Designing a minibinder for a Bifidobacterium XRE family transcriptional regulator

How do you grip a surface made largely of hydroxyls, amides and positive charges? These groups are already comfortable in water, so a binder has to repay each one it buries with a well-placed partner. That is the problem posed by this site on an XRE family transcriptional regulator from Bifidobacterium. Every structure and effect described here is a prediction, and none comes from a binding experiment.

Here is the target, which may be one domain of the full protein: MSVTNILVDSPTVGEKVKRLMGLNGLTQAEVAETLRCSRSTVSQKCTGRIAFSANEINELAELLHVSADVLLGRAPLEVK

And here is our starting minibinder, 89 residues long: SLDDEDLENVTLLDLLKFVEELEKEYKDEGVIILKDFVKDLIEEDGPDKPGIDEEDIADEAKNLAPLKKKSPKKFKKIMRMMKKLAKKQ

Co-folded model of the target and the binder:
């Protein structure tokens, strides 16, 4: 299963983040530290109940090693 | 039923079970949010780790404001369970 298959179903930003966390071996606790919010808040953001801010998307793109455009759905994730 | 002895060894699975029962009764958004959070904690850390800290408790208490109004006893039980889990560090 490629990373492309993960994103083909047009997942939400939160679904992309959760899947990319798994691929990078990152926990919601580590994301919470990066975003400086509670794990409860990260869980809500990943399920789509609360939006990620633009700054958070930028930080997540760096943490997850993808462009922000991939997270925002403006570009597909291409594995080379 | 709840007493201090029943809560001394509370686990994330116990909290999940109670929250799932509440979801059947109330369909409250705060209860659903807490359920999803506890499921994420169990998946990430396993059911035996506490996984909840005071910041999490404060956020979940805000989400449960409607439950606190509808059923103060069930709100208090959830709060006690989360506080016990946070202390197990």
């Amino acid at each position: 299963m490629s990373v492309t298959n993960i994103l083909v179903d047009s997942p939400t930003v939160g679904e992309k983040v959760k899947r990319l966390m798994g691929l990078n071996g990152l926990t919601q606790a580590e994301v919470a530290e990066t975003l400086r919010c509670s794990r409860s808040t990260v869980s809500q953001k990943c399920t789509g109940r609360i939006a990620f801010s633009a700054n958070e998307i930028n930080e997540l793109a760096e943490l997850l090693h993808v462009s922000a455009d991939v997270l925002l759905g403006r570009a597909p994730l291409e594995v080379k | 039923s709840l007493d201090d002895e029943d809560l001394e060894n509370v686990t994330l699975l116990d909290l999940l079970k109670f929250v799932e029962e509440l979801e059947k009764e109330y369909k409250d958004e705060g209860v659903i949010i807490l359920k999803d959070f506890v499921k994420d904690l169990i998946e990430e850390d396993g059911p035996d780790k506490p996984g909840i800290d005071e910041e999490d408790i404060a956020d979940e208490a805000k989400n449960l404001a409607p439950l606190k109004k509808k059923s103060p006893k069930k709100f208090k039980k959830i709060m006690r369970m989360m506080k016990k889990l946070a202390k197990k560090q």

The binder's second helix offers Glu29 and Asp36 to target Arg49, Asp40 to target Lys18, and Glu44 and Asp45 to target Arg39, with Ile33, Phe37 and Leu41 adding nonpolar contact. Its third helix hydrogen bonds to the target stretch from Ser38 to Thr41. Each mutant is made from the current lead and compared with it, and every change is in the binder.

We begin with E44W+D56Q, and predicted binding is greatly reduced. In the lead, Glu44 forms a salt bridge with target Arg39 and hydrogen bonds to the backbone of target Gln28, while Asp56, in the third helix, bonds to the backbone of target Arg39 and Ser40. Both replacements are larger and uncharged. The mutant cannot be placed reliably on the target, and either change could be responsible.

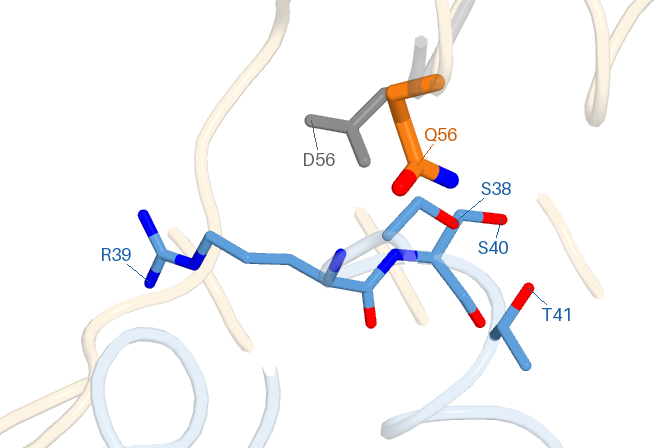
D56Q laid onto the earlier design's pose near target Ser38 to Thr41, with the old side chain gray, the new one orange and target residues blue. Each close-up shows one of several predicted models, with close polar atoms joined by dashes; some don't hold up in repeat predictions, and the text doesn't count them.

D56N alone is predicted to weaken binding. Asparagine has nearly the shape of aspartate, but swaps an accepting oxygen for a donor, which may suit the target's backbone poorly. The modelled complex is too uncertain to confirm that.

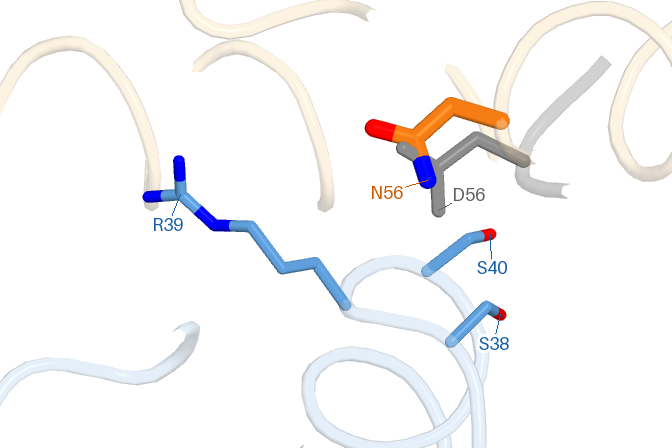
D56N beside target Ser38, Arg39 and Ser40.

With G51R+E60Y, predicted affinity decreases. The binder's loop residue Gly51 lies at the fringe of target Arg39, and its Glu60, in the third helix, hydrogen bonds to target Ser40. Added positive charge or added bulk could be the trouble, but there is no dependable binding mode to inspect.

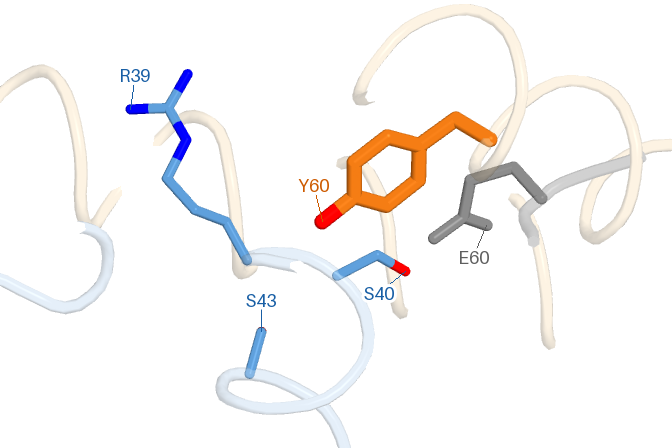
E60Y with target Arg39, Ser40 and Ser43.

F37N+L41E is predicted to be strongly deleterious. The binder's Phe37 rests against target Arg39, Ser40 and Ser43, and its Leu41 against that same arginine. Making both polar probably strips away useful nonpolar cover, although the mutant's position is unresolved.

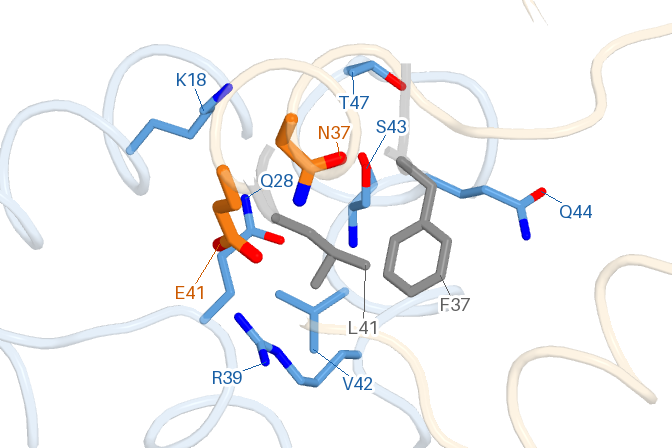
F37N+L41E laid onto the earlier design's pose, with target residues including Arg39, Ser43 and Gln44.

For I32L+E55D, predicted binding is essentially unchanged. Either side chain at binder position 32 only grazes target Arg49. In the third helix, the shorter Asp55 gives up most of the contact Glu55 makes with target Ser38, apparently at little cost. We keep the starting design.

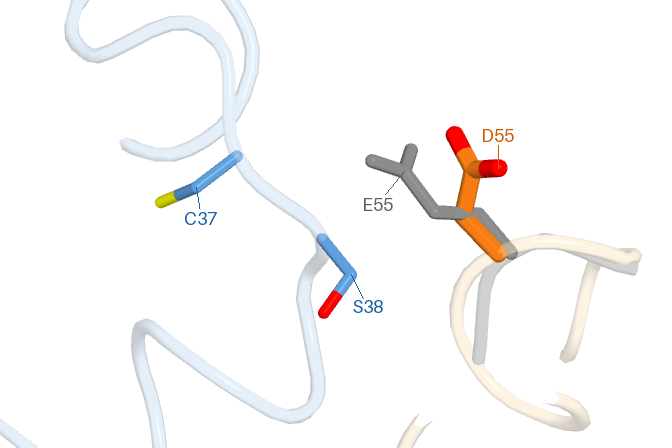
E55D near target Cys37 and Ser38.

G51S+E60M is predicted to be neutral. Binder Ser51 stays peripheral, and Met60 loses the hydrogen bond to target Ser40. The binder's Asp56 and Asp59 pick up bonds to that serine, which may compensate, though Asp56 lets go of the target's Arg39 backbone. This pair is also set aside.

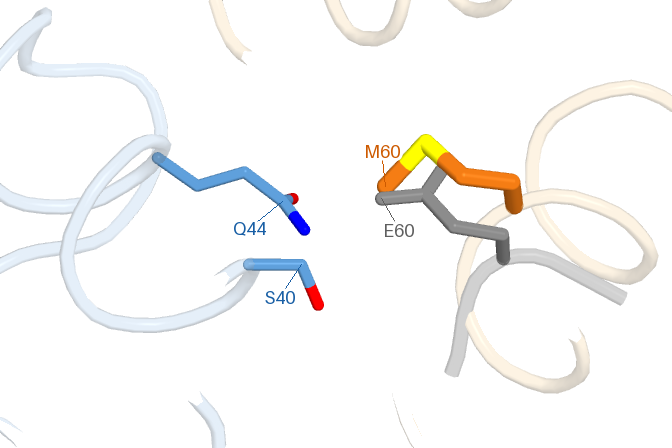
E60M near target Ser40 and Gln44.

E44Q leaves predicted affinity about where it is. The binder's new glutamine hydrogen bonds to target Gln28 but cannot form the salt bridge with target Arg39. Binder Asp53 and Asp56 pair with the arginine instead, as a few other contacts shift. So the charge at position 44 seems replaceable when other acids are nearby. The lead stays the same.

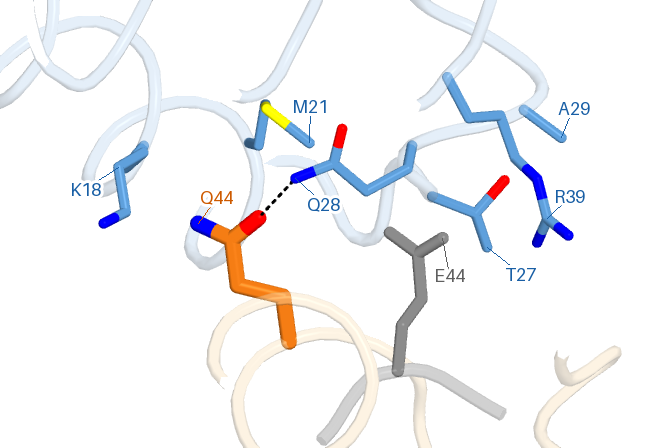
E44Q with target residues including Thr27, Gln28 and Arg39.

Now D56S, which is predicted to strengthen binding. Like the aspartate, binder Ser56 hydrogen bonds to the backbone of target Arg39 and Ser40 and nestles against the latter, so the contacts alone do not explain the gain. Losing the charge is not sufficient, as asparagine shows. Perhaps a small hydroxyl fits more easily and costs less to remove from water. This mutant becomes the current lead.

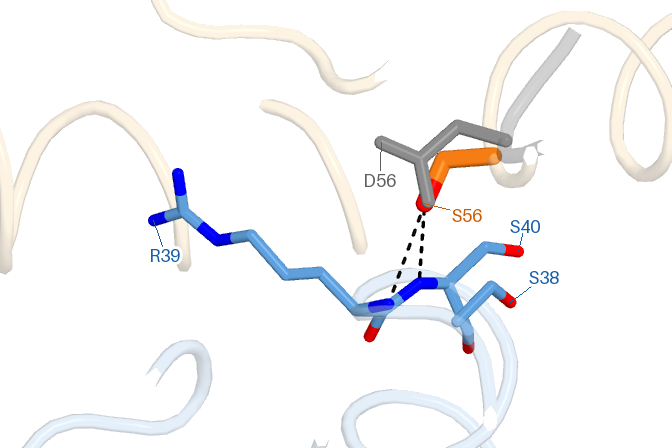
D56S beside target Ser38, Arg39 and Ser40.

E44D is predicted to weaken binding severely, and the complex is no longer well defined. The charge is preserved, but the side chain is one carbon shorter. Since glutamine is tolerated, I infer that reach matters more than charge for the binder residue spanning target Gln28 and Arg39.

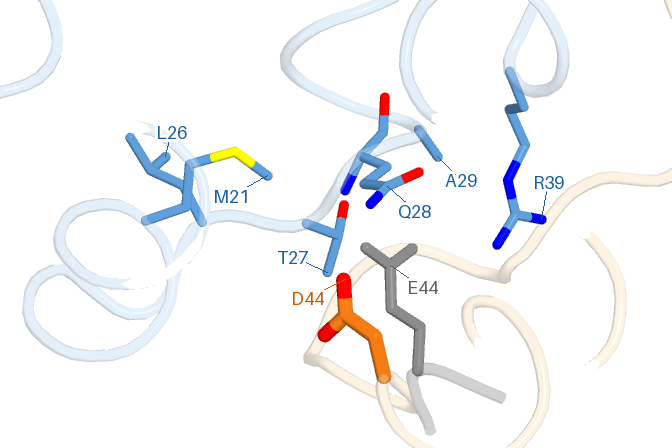
E44D laid onto the earlier design's pose, with target residues including Thr27, Gln28 and Arg39.

Predicted affinity decreases sharply with L41K. Where the binder's leucine lies against target Arg39, the lysine brings a positive charge close to it. Repulsion is the likely explanation, especially as E44Q loses the leucine contact without a net penalty.

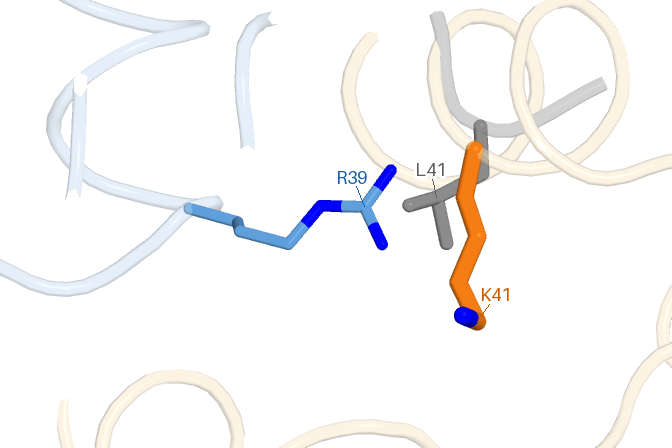
L41K next to target Arg39.

With D40F+D53E, predicted binding is improved. Binder Asp40 has a salt bridge to target Lys18 and hydrogen bonds to target Gln28 and Ser43. Phe40 lies against all of these, extends to target Val42 and Cys46, and bonds to Gln28 through its own backbone. Binder Glu43 takes over the salt bridge, so the ring seems to cover a partly nonpolar patch without leaving the lysine unpaired. In the loop, the longer Glu53 adds a hydrogen bond to the backbone of target Arg39, while binder Leu41 loses contact with that residue. We cannot divide the credit, and both changes enter the current lead.

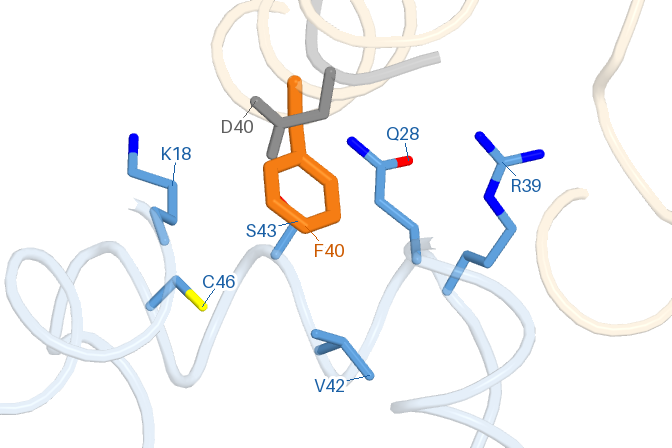
D40F among target Lys18, Gln28, Arg39, Val42, Ser43 and Cys46.

F37Y+E55G is predicted to be deleterious. Binder Tyr37 meets the same target residues as the phenylalanine, while Gly55 all but loses touch with target Ser38. The contacts say little about why; burying a hydroxyl or loosening the third helix with glycine could each cost something.

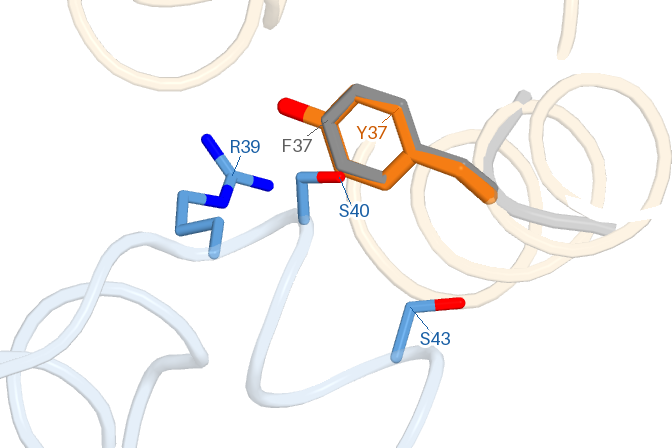
F37Y against target Arg39, Ser40 and Ser43.

For E53K+N63Q, predicted binding is much reduced. Binder Asn63, in the third helix, is marginal to the interface, whereas Glu53 sits against target Arg39. I suspect the charge reversal, but the changes come together and the mutant has no trustworthy placement.

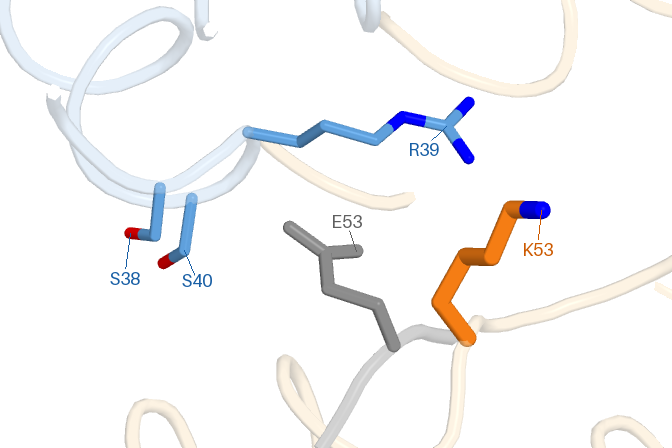
E53K near target Ser38, Arg39 and Ser40.

I32V+D59Y brings a large decrease in predicted affinity. In the current lead, binder Ile32 contacts target Arg49, and Asp59 hydrogen bonds to target Ser38. Valine shortens the former, and tyrosine may crowd the polar surface around the latter, though how this mutant sits remains uncertain.

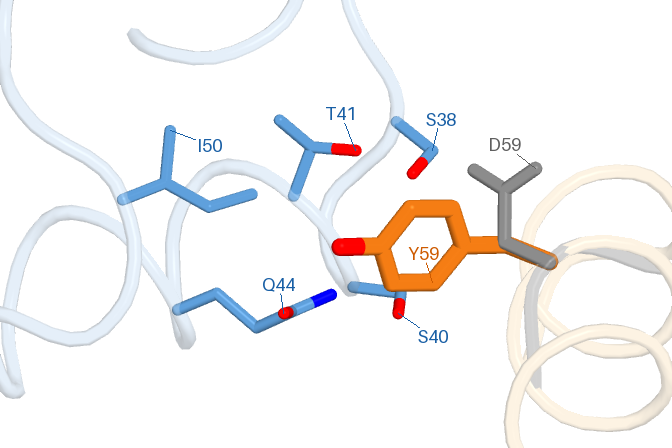
D59Y laid onto the earlier design's pose, with target residues including Ser38, Ser40 and Thr41.

I33Y+F40T is predicted to weaken binding greatly. Binder Tyr33 keeps the isoleucine's contact with target Arg49 but loses target Gln44, and Thr40 reaches only target Gln28. The salt bridges from binder Glu29 and Glu43 also disappear. A new bond from binder Glu44 to the backbone of target Ala29 apparently cannot offset all this.

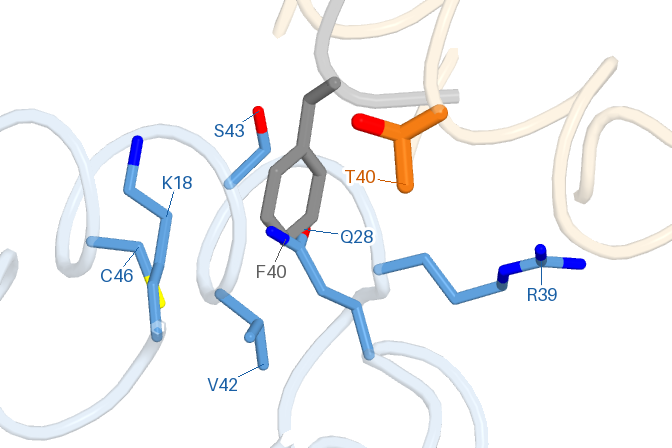
F40T with target residues including Lys18, Gln28, Val42 and Cys46.

Predicted binding is heavily reduced for F40Q+E44Y. These binder positions are a helical turn apart, and both contact target Gln28. One loses its ring and the other trades its carboxylate for bulk, plausibly disrupting that whole end of the interface. No clear binding mode emerges.

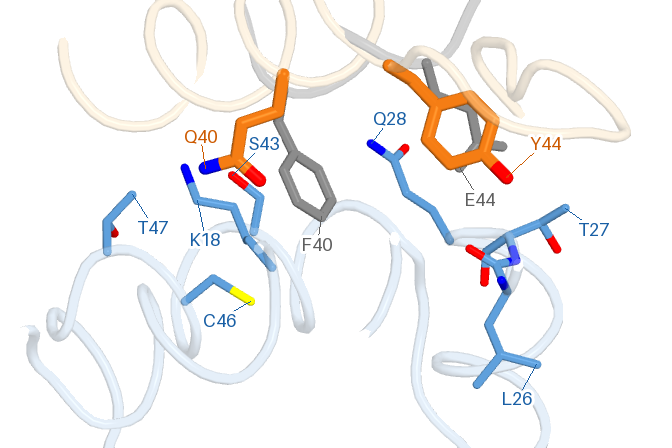
F40Q+E44Y laid onto the earlier design's pose, with target residues including Lys18, Thr27 and Gln28.

With I32L+F40Y, predicted affinity decreases steeply. Binder Leu32 draws back from target Arg49, Tyr40 retains only target Gln28, and binder Glu43 parts from target Lys18. Because I32L appears in an earlier neutral pair, the likelier cause is a hydroxyl that the patch cannot accommodate.

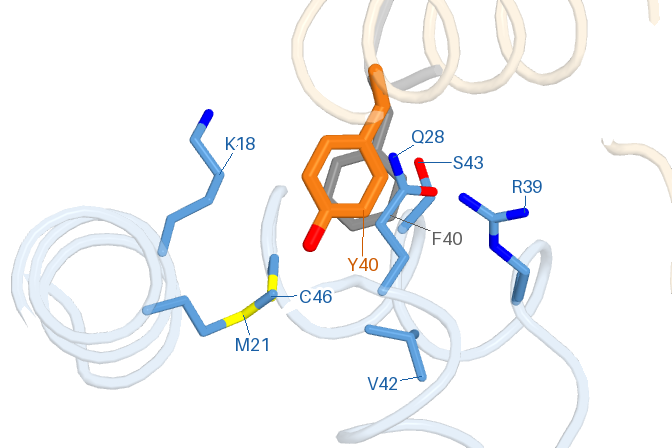
F40Y with target residues including Lys18, Gln28, Val42 and Cys46.

F40D+E60V is predicted to be highly deleterious. Binder Asp40 recovers its original polar contacts but leaves target Val42 and Cys46 uncovered, and Val60 cannot hydrogen bond to target Ser40. This fits a preference for phenylalanine, although valine, a poor helix former, may share the blame.

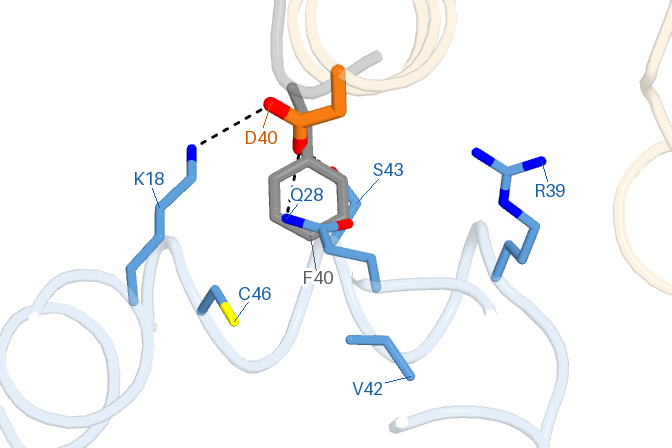
F40D with target residues including Lys18, Gln28 and Ser43.

F40W+E44D is predicted to weaken binding by a wide margin. Binder Trp40 covers much of the same patch but touches target Met21 in place of Lys18, and binder Glu43 loses its salt bridge. Binder Asp44 keeps the bond to the target's Gln28 backbone yet falls short of target Arg39. Since E44D alone carries a large predicted penalty, we cannot judge tryptophan separately.

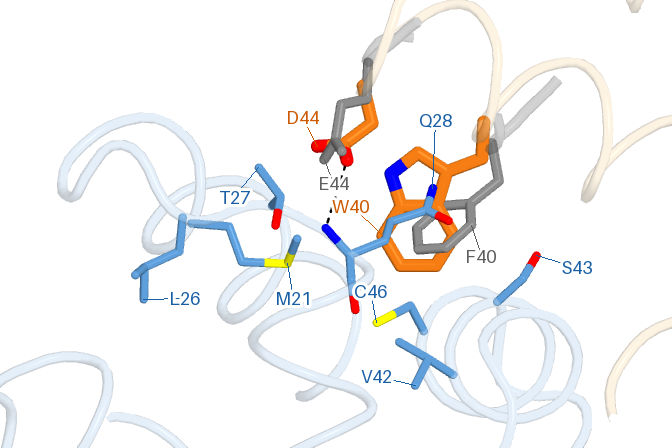
F40W+E44D with target residues including Met21, Thr27, Gln28 and Cys46.

The best design overall is therefore D40F+D53E+D56S, with a confidently modelled interface and predicted binding far better than at the start.

Here is its sequence: SLDDEDLENVTLLDLLKFVEELEKEYKDEGVIILKDFVKFLIEEDGPDKPGIEEESIADEAKNLAPLKKKSPKKFKKIMRMMKKLAKKQ

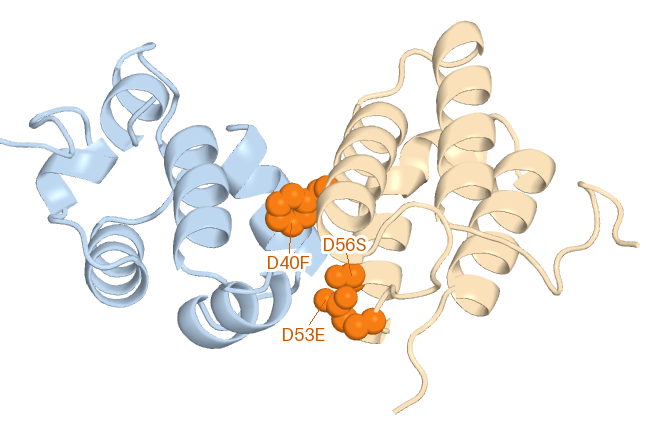
The whole final complex, with the target pale blue, the binder pale orange and side chains that differ from the start as orange spheres.

So what does this target want? The predictions favor phenylalanine at binder position 40, over target Val42 and Cys46, with binder Glu43 answering target Lys18. They favor a small hydroxyl at binder position 56 and glutamate at 53, against the backbone around target Arg39, and a side chain with the reach of glutamate or glutamine at 44. The favored design also keeps its nonpolar Ile33 and Phe37, its Asp59 at target Ser38, and its acidic Glu29, Asp36 and Asp45 facing the target's arginines. Binder positions 55 and 60 appear to tolerate some substitutions.

The predictions argue against asparagine at binder position 56, aspartate at 44 and new positive charge near target Arg39, although the final design does have its own Lys87 nearby. More tentatively, because the evidence comes from paired changes, they discourage polar side chains at binder positions 37 and 40, tyrosine included, and bulky rings at 44, 59 and 60.